Interviewer: The target is a Sigma-70-like protein from Rhodococcus, and the binder is a minibinder of 93 residues.

Target sequence: MGRVAAQAAIAKTAQELKERSAALLDSVDPAAPFSMDVAAQTAELFVVMDEATTKVRREIVMVLAGVYTHEELAVVVGMSPWWVGKVLREAGKP

Starting binder sequence: EEEEEEDFSEDEEERARRLIKKIKKFFDLLGFRRTLVELLERILKLLDLIEELAEILEEDEEDDEELFEKAKKVTSRWDSIFKKFLSIFKGVA

Predicted complex (target, then binder):
Amino acid sequence: MGRVAAQAAIAKTAQELKERSAALLDSVDPAAPFSMDVAAQTAELFVVMDEATTKVRREIVMVLAGVYTHEELAVVVGMSPWWVGKVLREAGKP
Amino acid sequence: EEEEEEDFSEDEEERARRLIKKIKKFFDLLGFRRTLVELLERILKLLDLIEELAEILEEDEEDDEELFEKAKKVTSRWDSIFKKFLSIFKGVA
């Protein structure tokens, strides 16, 4: 997976989530009562953000795999060296 | 549910509003409203950082050090947001 594919995936993900986050923020009025719908939408956004961040971690690991050790990559993405190794094996990299 | 549509949908909205008001009092006690706005603003800033990461990936000059440092910043920011979110919802769940 090259830098072009990584860039495209990350940029698309960020743009979609910015639109969704901005819309939710616009619907939240600090002076008005919160609703369960807003809380549920926020929880859902949080789940999607966590999933997106994991995707970003994977893309960075794959882009930098030949430059840094698994331990260095683990520090960068905030995961274990075991997780980094798993990502690279799933992507077909040694 | 499959019944004719008269004014009963307005009754459902009123019931939902009453339930939301009760739940909202609970969330106001936890300071959730102010925290929710803060979390959303932090998420928007994090997404700006992720866009900057994508710009680094697009550059013709390969600067693996710059990519390394930006990725570390993105990850750190998300971990901070995630921990704050979890601390809020541990008391609710």
């Amino acid at each position: 997976m090259g830098r072009v594919a990584a860039q495209a995936a990350i940029a698309k993900t960020a743009q979609e989530l910015k639109e969704r986050s901005a819309a939710l923020l616009d619907s939240v009025d600090p002076a008005a009562p919160f609703s369960m719908d807003v809380a549920a939408q926020t929880a859902e956004l949080f789940v999607v953000m966590d999933e997106a961040t994991t995707k970003v971690r994977r893309e960075i690991v794959m882009v930098l795999a030949g430059v840094y050790t698994h331990e260095e990559l683990a520090v960068v993405v905030g995961m274990s060296p075991w997780w980094v190794g798993k990502v690279l094996r799933e992507a077909g990299k040694p | 549910e499959e019944e004719e549509e008269e004014d009963f949908s307005e009754d459902e909205e009123e019931r939902a509003r009453r339930l939301i008001k009760k739940i909202k009092k609970f969330f106001d006690l936890l300071g959730f409203r102010r925290t929710l706005v803060e979390l959303l603003e932090r998420i928007l800033k994090l997404l700006d950082l992720i866009e900057e990461l994508a710009e680094i990936l697009e550059e013709d000059e390969e600067d693996d050090e710059e990519l390394f440092e930006k990725a570390k910043k993105v990850t750190s920011r998300w971990d901070s947001i995630f921990k704050k979110f979890l601390s809020i919802f541990k008391g609710v769940a």

Structures and outcomes alike are computed: each effect is read from a model's predicted complex, and no experiment has confirmed any of them. The first variant carries one swap, E58S, near the end of the binder's first helix. What happens?

Designer: The modelled interface deteriorates, so the starting design remains the baseline. In the baseline, the binder's E58 rests against the target's Q7, and S58 still does. The differences appear elsewhere: the binder's L47 loses the target's M49, L67 loses I60, and W78 loses F46. Serine is shorter than glutamate and uncharged, which may leave this edge less well filled, but the local contact alone doesn't explain the result.

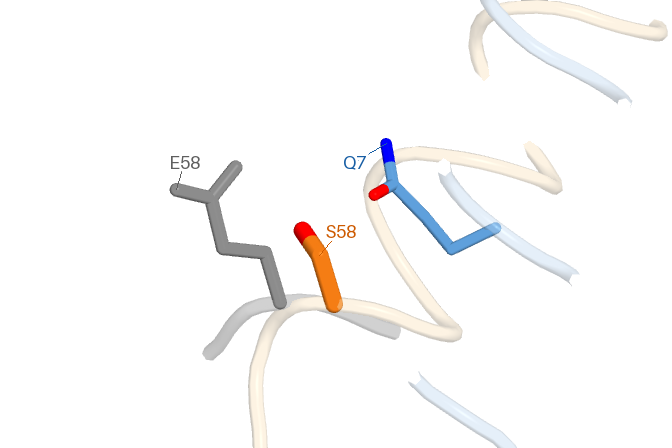
Close-up of E58S, with the old side chain in gray, the new one in orange and the target's Q7 in blue. These views use one predicted model apiece and draw its polar contacts as dashes; only those that persist from model to model count as bonds in the text.

Interviewer: Next is a double variant on the second helix, F68R/A71F. How does it fare?

Designer: Computed binding goes down sharply, and neither swap is kept. In the baseline, the binder's F68 lies against the target's Y68 and V76, while the small A71 sits against I60. The model can't place the variant with confidence, so there are no new contacts to compare. A likely problem is size, since phenylalanine needs far more room than alanine beside I60. The swaps were made together, though, so the loss can't be assigned to either one.

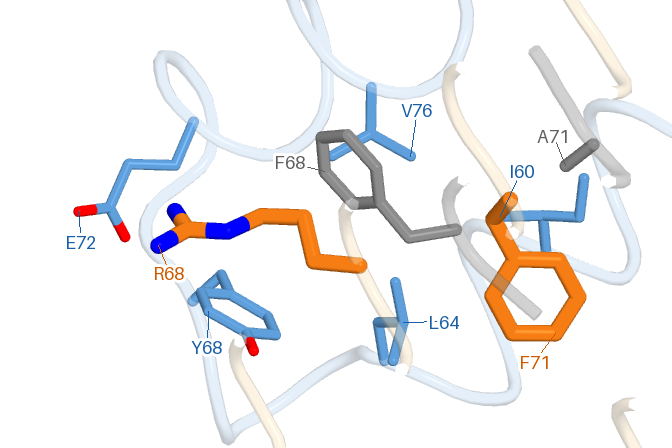
Close-up of F68R/A71F, with the target's I60, L64, Y68, E72 and V76.

Interviewer: The next variant is K72E, also on the second helix. What does reversing that charge do?

Designer: Predicted affinity stays about the same, and the baseline is unchanged. The binder's K72 makes only marginal contact with the target's V76, and E72 does no more. V76 is nonpolar and offers neither charge a partner, which probably explains why the reversal matters so little.

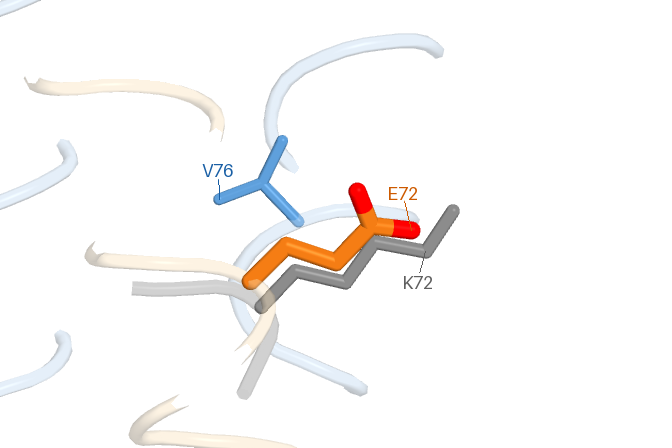
Close-up of K72E beside the target's V76.

Interviewer: Now L40A/D79R, one swap on each helix. What is the outcome?

Designer: This pair is predicted to impair binding, and the baseline stands. The binder's L40 fills space against the target's L24 and L25, and its D79 forms a salt bridge with the target's R57. The variant has no confidently modelled contacts at either position. Both changes look unfavorable on basic chemistry: alanine offers less nonpolar surface, and arginine brings a positive charge towards another one. How much each contributes is unknown.

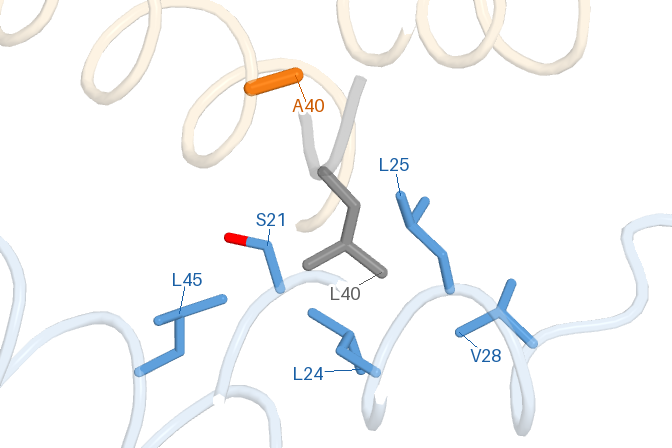
Close-up of L40A, with the target's S21, L24, L25, V28 and L45.

Interviewer: The next variant is E58D/A71N, which revisits two positions. How does it compare?

Designer: The modelled interface deteriorates badly, and the baseline stays. E58 touches the target's Q7 and A71 touches I60, but the model gives no reliable placement for D58 or N71. Asparagine puts a polar group next to a nonpolar isoleucine, a plausible source of trouble. E58S alone also lost ground, though less, so the shorter D58 may contribute too.

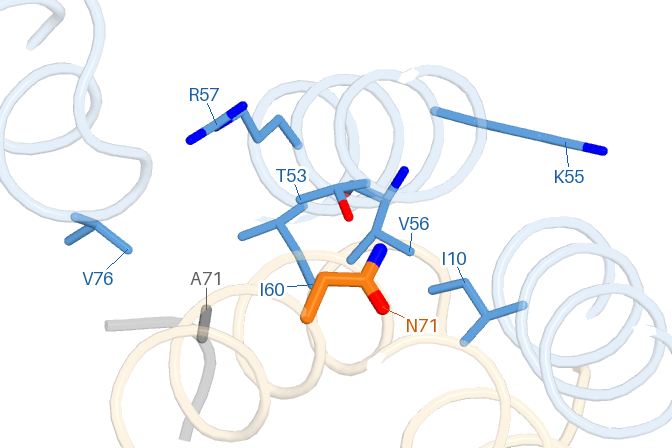
Close-up of A71N, with the variant laid onto the earlier design's pose and the target's I10, T53, K55, V56, R57, I60 and V76 drawn.

Interviewer: What about E51T/E65L, with one swap on each helix?

Designer: Computed binding holds roughly level, so neither swap is carried forward. The binder's E51 forms a salt bridge with the target's K18, and T51 replaces it with a hydrogen bond to the same lysine. At the other position, both E65 and L65 sit at the margin of the target's Y68. Keeping a polar partner for K18 may be enough to hold the balance here, though an effect from one swap could be hiding an opposite effect from the other.

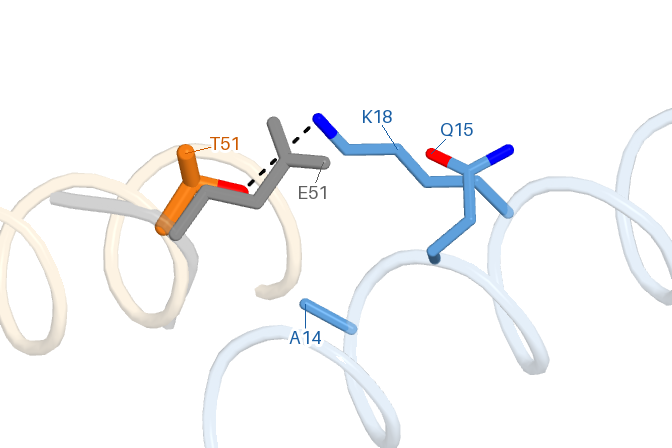
Close-up of E51T, with the target's A14, Q15 and K18.

Interviewer: The next variant has four swaps, I23A/L57N/F68V/A71W. Where does it end up?

Designer: Predicted affinity falls a long way, and the baseline is untouched. I23 has no steady contact with the target to lose. The binder's L57 does: it sits among the target's A6, Q7 and V63, where a polar asparagine is a poor match for much of the surface. F68 meets Y68 and V76, and A71 meets I60. None of the four replacements is placed confidently, so the damage can't be divided among them.

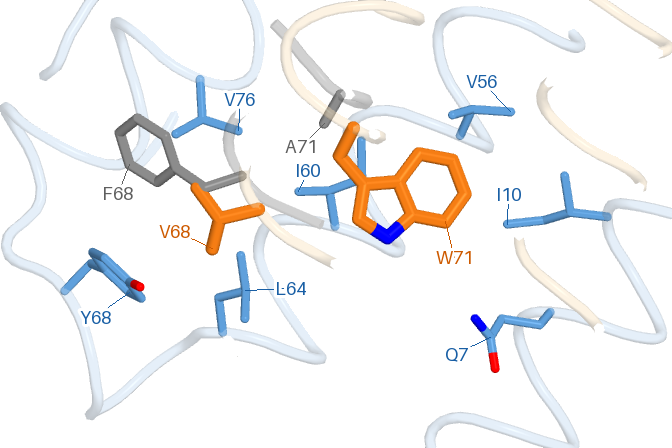
Close-up of F68V/A71W, with the target's Q7, I10, V56, I60, L64, Y68 and V76.

Interviewer: Another four together: E51D/E65W/A71V/F82D. What do the predictions say?

Designer: The variant is predicted to impair binding, and the baseline remains. D51 no longer reaches the target's K18 and only grazes A14, perhaps because aspartate is one carbon shorter than glutamate. W65 stays at the margin of Y68. V71 keeps I60 and adds V76, while D82 forms a salt bridge with the target's R57. Those local gains don't rescue the variant. The whole pose shifts, so the cause remains unclear.

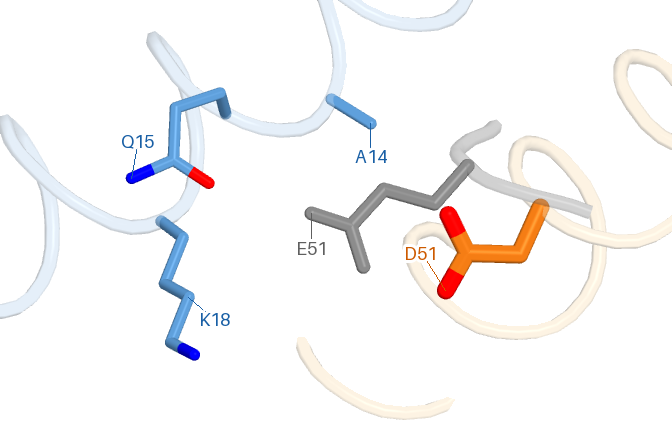
Close-up of E51D, with the target's A14, Q15 and K18.

Interviewer: Now a single swap on the first helix, R33Q. How does it do?

Designer: Computed binding goes up, and R33Q is carried forward into a new baseline. The old R33 side chain hydrogen-bonds to the backbone of the target's P30 and A32 and rests against P30. Q33 bonds instead to the backbone of P33, and touches V28, P30 and V38. Glutamine is shorter and uncharged, so it probably suits this mostly nonpolar patch better while still satisfying an exposed backbone group. Nearby, the binder's V37 also gains contact with P30.

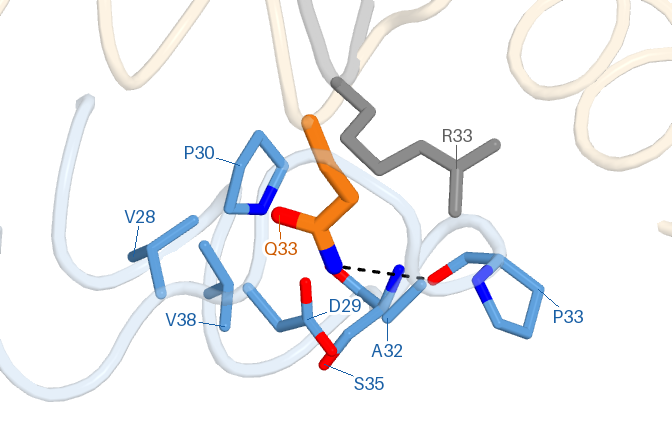
Close-up of R33Q, with the target's V28, D29, P30, A32, P33, S35 and V38.

Interviewer: With Q33 in place, the next variant is L67W/F85H on the second helix. What changes?

Designer: The modelled interface deteriorates severely, and the Q33 baseline stays. There, the binder's L67 nestles against the target's I60, V63 and L64, and F85 covers T42, A43 and F46. The model is not confident about where W67 or H85 goes. Tryptophan may be too large for the space leucine fills, and histidine is more polar than the phenylalanine it replaces. The pair leaves those two possibilities tangled.

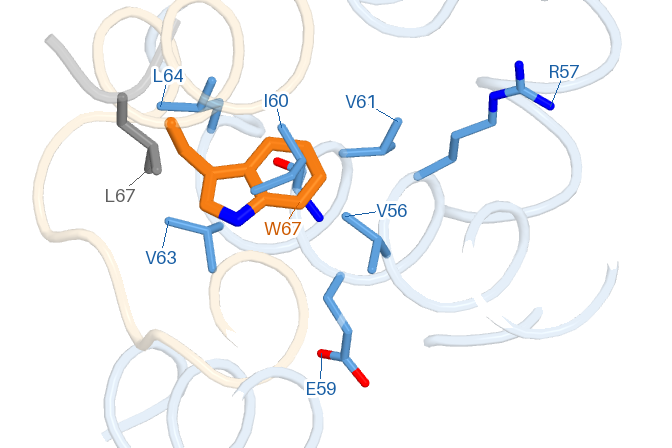
Close-up of L67W, with the variant laid onto the earlier design's pose and the target's V56, R57, E59, I60, V61, V63 and L64 drawn.

Interviewer: And F32W/F68M, which puts one swap on each helix?

Designer: Predicted affinity drops, so the baseline doesn't move. The binder's F32 sits against the target's F34 and A39, but W32 finds no steady contact at all. M68 keeps Y68 and V76 while losing the contacts F68 has with L64 and E72. The larger tryptophan ring may simply not fit where phenylalanine does. The loss at position 32 is the more visible one, but the two swaps were never separated.

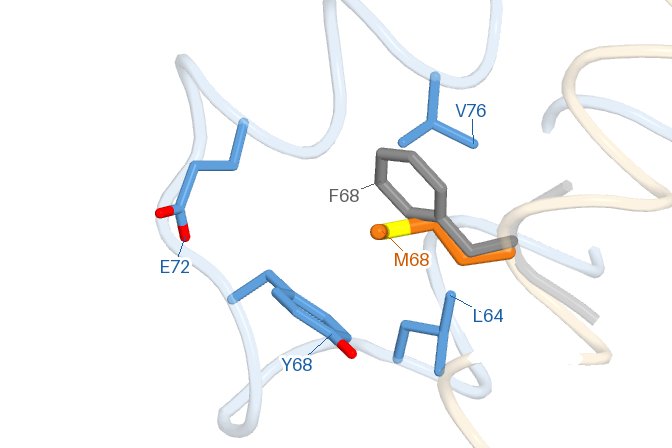
Close-up of F68M, with the target's L64, Y68, E72 and V76.

Interviewer: The next variant is D28N/F32M/R34K/F68K. What does that combination do?

Designer: It is predicted to impair binding, and none of it is kept. N28 picks up the target's M36, and K34 touches P30, where R34 has a backbone-to-backbone hydrogen bond. K68 retains Y68 and V76 and gains a salt bridge with the target's E72. Against that, M32 only skims F34 and loses A39, and Q33 loses its hydrogen bond to the backbone of P33. Methionine lacks the aromatic ring of F32, which may weaken that contact, but four swaps at once allow no firm verdict.

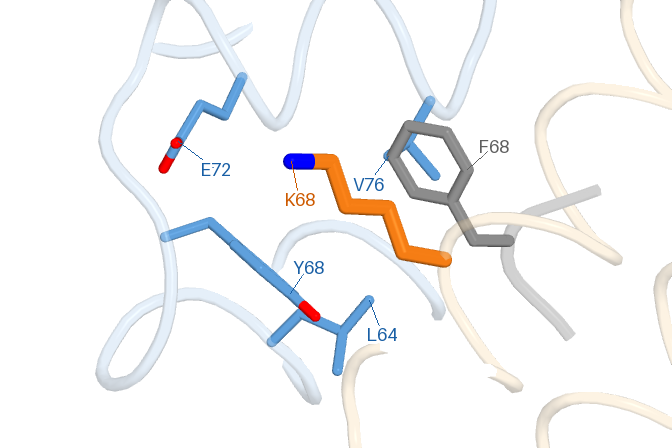
Close-up of F68K, with the target's L64, Y68, E72 and V76.

Interviewer: Now L36H/E51L, both on the first helix. How does the variant compare?

Designer: Computed binding goes down, and the baseline holds. The binder's L36 touches the target's V38 and T42, whereas H36 touches V38 and A39. L51 reaches A11, A14 and K18, but it can't keep the salt bridge that E51 makes with K18. Losing that charge pairing may cost more than the added nonpolar contact returns. The pose shifts as well, so neither swap can be blamed alone.

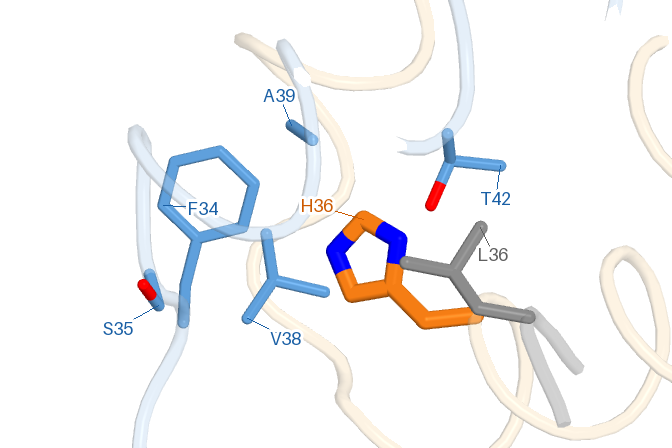
Close-up of L36H, with the target's F34, S35, V38, A39 and T42.

Interviewer: Position 36 comes up again in L36F/A71Y. What is the result?

Designer: The modelled interface becomes much worse, and the baseline is unchanged. L36 borders the target's V38 and T42, and A71 borders I60, but neither F36 nor Y71 is placed with confidence. Both replacements are bulkier than the residues they remove, so crowding is a reasonable suspicion. Which position suffers more can't be told.

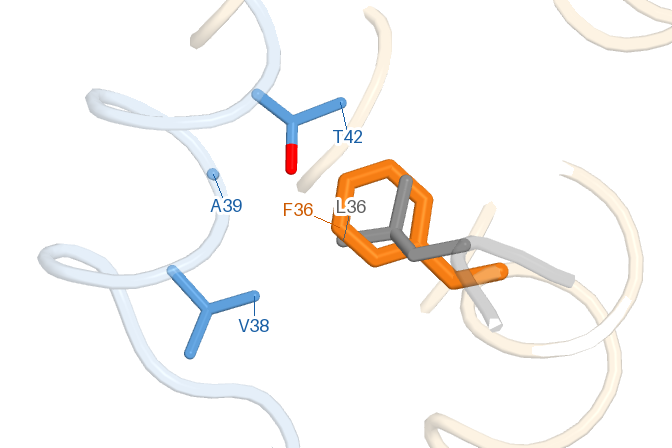
Close-up of L36F, with the target's V38, A39 and T42.

Interviewer: Next is a lone swap in the first helix, I50Q. What happens?

Designer: Predicted affinity falls heavily, and I50 stays in the baseline. I50 lies against the target's A14; Q50 still touches A14 and adds A52. The pose shifts, however, and the binder's F32 loses both F34 and A39. A polar amide is probably a poor substitute for isoleucine on such a nonpolar surface. Because this swap was made alone, the loss does belong to it.

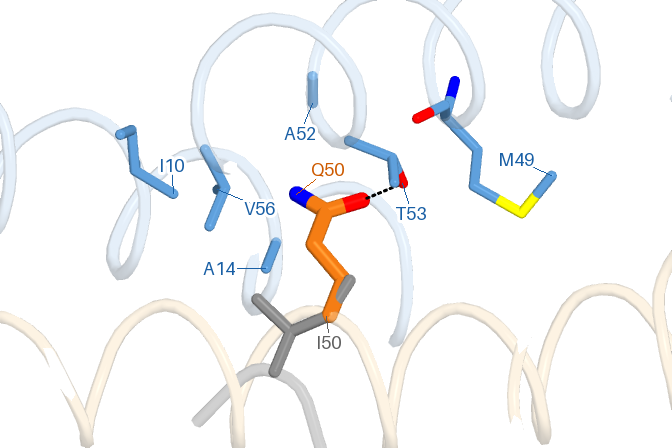
Close-up of I50Q, with the target's I10, A14, M49, A52, T53 and V56.

Interviewer: Another single swap, F27V, sits earlier in the same helix. What does it do?

Designer: Computed binding is about the same, so the baseline keeps F27. Neither F27 nor V27 has a steady contact with the target. The binder's F68 loses its contact with L64, with no clear effect on the outcome. A side chain that doesn't touch the target probably has little direct influence on binding.

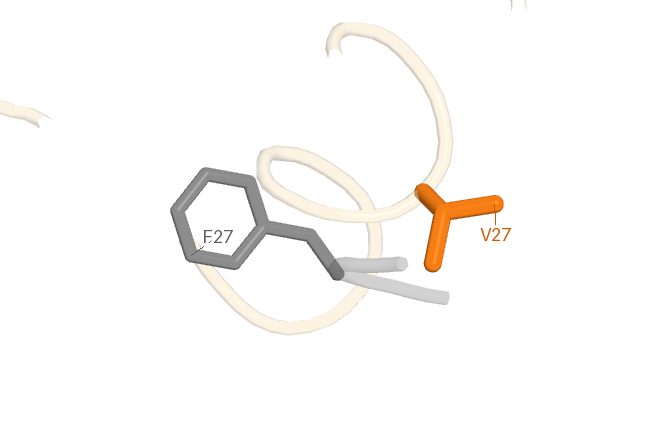
Close-up of F27V, with the old binder laid onto the new pose and no target residue close enough to draw.

Interviewer: Now two neighbors in the first helix change together, L46F/L47V. How do they fare?

Designer: The modelled interface improves, and both swaps enter the new baseline. L46 barely reaches the target's M49, while F46 makes proper contact with it. L47 touches A14, L17, K18 and M49; V47 keeps the first three and gives up M49. The larger aromatic side chain may take over the methionine contact that the smaller valine releases. The binder's D48 also loses its salt bridge with K18, evidently without spoiling the result. The two swaps share the credit.

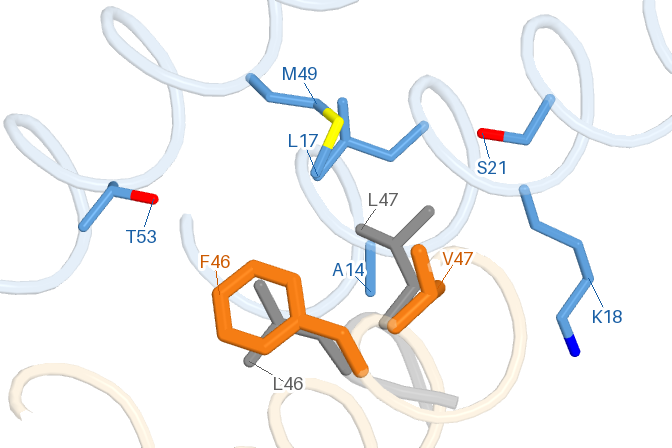
Close-up of L46F/L47V, with the target's A14, L17, K18, S21, M49 and T53.

Interviewer: On that baseline, the next variant is I20K/F27K/F68K/T75I. Where does it land?

Designer: Predicted affinity rises, and all four swaps are carried forward. Positions 20 and 27 have no steady target contact before or after. K68 keeps F68's contacts with the target's Y68 and V76, perhaps because lysine has a long nonpolar stretch beneath its charge. I75 stays against R57 and V77 but loses T75's hydrogen bond to the backbone of V76. The binder's E65 gains a hydrogen bond to Y68. Nothing here isolates the swap responsible.

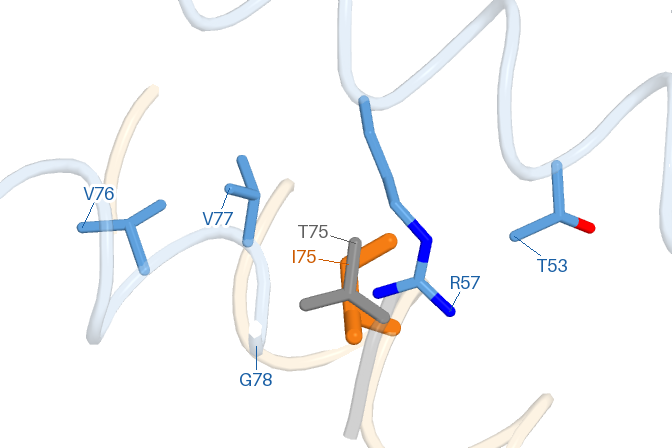
Close-up of T75I, with the target's T53, R57, V76, V77 and G78.

Interviewer: The next variant is E62S, in the loop between the helices. What does it change?

Designer: Computed binding barely differs, and the baseline keeps E62. E62 lies against the target's R3, and S62 forms a hydrogen bond to the same arginine. Serine gives up the negative charge but remains polar, which may be enough at this spot.

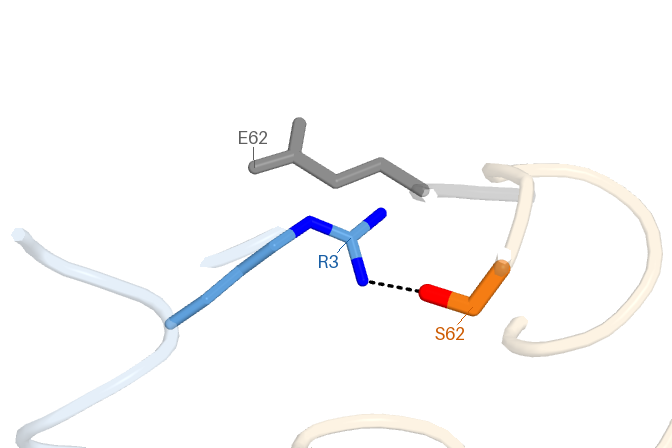
Close-up of E62S beside the target's R3.

Interviewer: That is the last variant. Which design is the overall best?

Designer: It is the current baseline, which carries I20K/F27K/R33Q/L46F/L47V/F68K/T75I relative to the start. Its modelled interface is far better than the starting design's, and the model places it with confidence.

Final binder sequence: EEEEEEDFSEDEEERARRLKKKIKKFKDLLGFQRTLVELLERILKFVDLIEELAEILEEDEEDDEELKEKAKKVISRWDSIFKKFLSIFKGVA

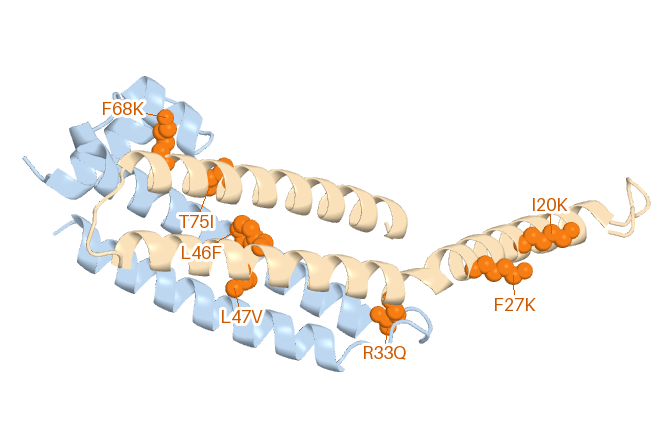
The whole final complex, with the target in pale blue, the binder in pale orange and the side chains that differ from the start as orange spheres.

Interviewer: So what does this target want from a binder?

Designer: The predictions favor two helices that present a largely nonpolar face, with polar groups at selected points. On the first helix, I50 is the clearest case: it sits against the target's A14, and a polar glutamine there is costly by itself. L36, L40 and L57 also look best left as leucines, and F32 as phenylalanine beside F34 and A39, though their replacements were tried only in combinations. F46 and V47 are favored as a pair, covering M49 and the A14, L17 and K18 patch.

Position 33 wants a side chain that is polar but uncharged. Q33 outdoes arginine in a direct comparison, bonding to the backbone of P33 while touching V28, P30 and V38.

On the second helix, A71 calls for something small beside I60. Every variant that replaces it loses, whether with a large, polar or merely branched side chain, although other swaps were always present. L67 and F85 likewise appear to want their nonpolar side chains kept. Position 68 is less settled: lysine appears in one losing combination and one winning one, while arginine, valine and methionine appear only in losing ones.

Charges are worth placing where the target has a partner. E51 pairs with K18, D64 with R3, and D79 with R57. At 51, threonine holds level alongside another swap, while aspartate and leucine appear in variants that lose. E58 also deserves to stay, since serine alone is worse there.

Positions 27, 62 and 72 tolerate the single swaps tried, so they are safer places to vary. What the predictions advise against is bulk beside I60, polar groups against A14, and a positive charge facing R57, with the last resting on a single paired variant.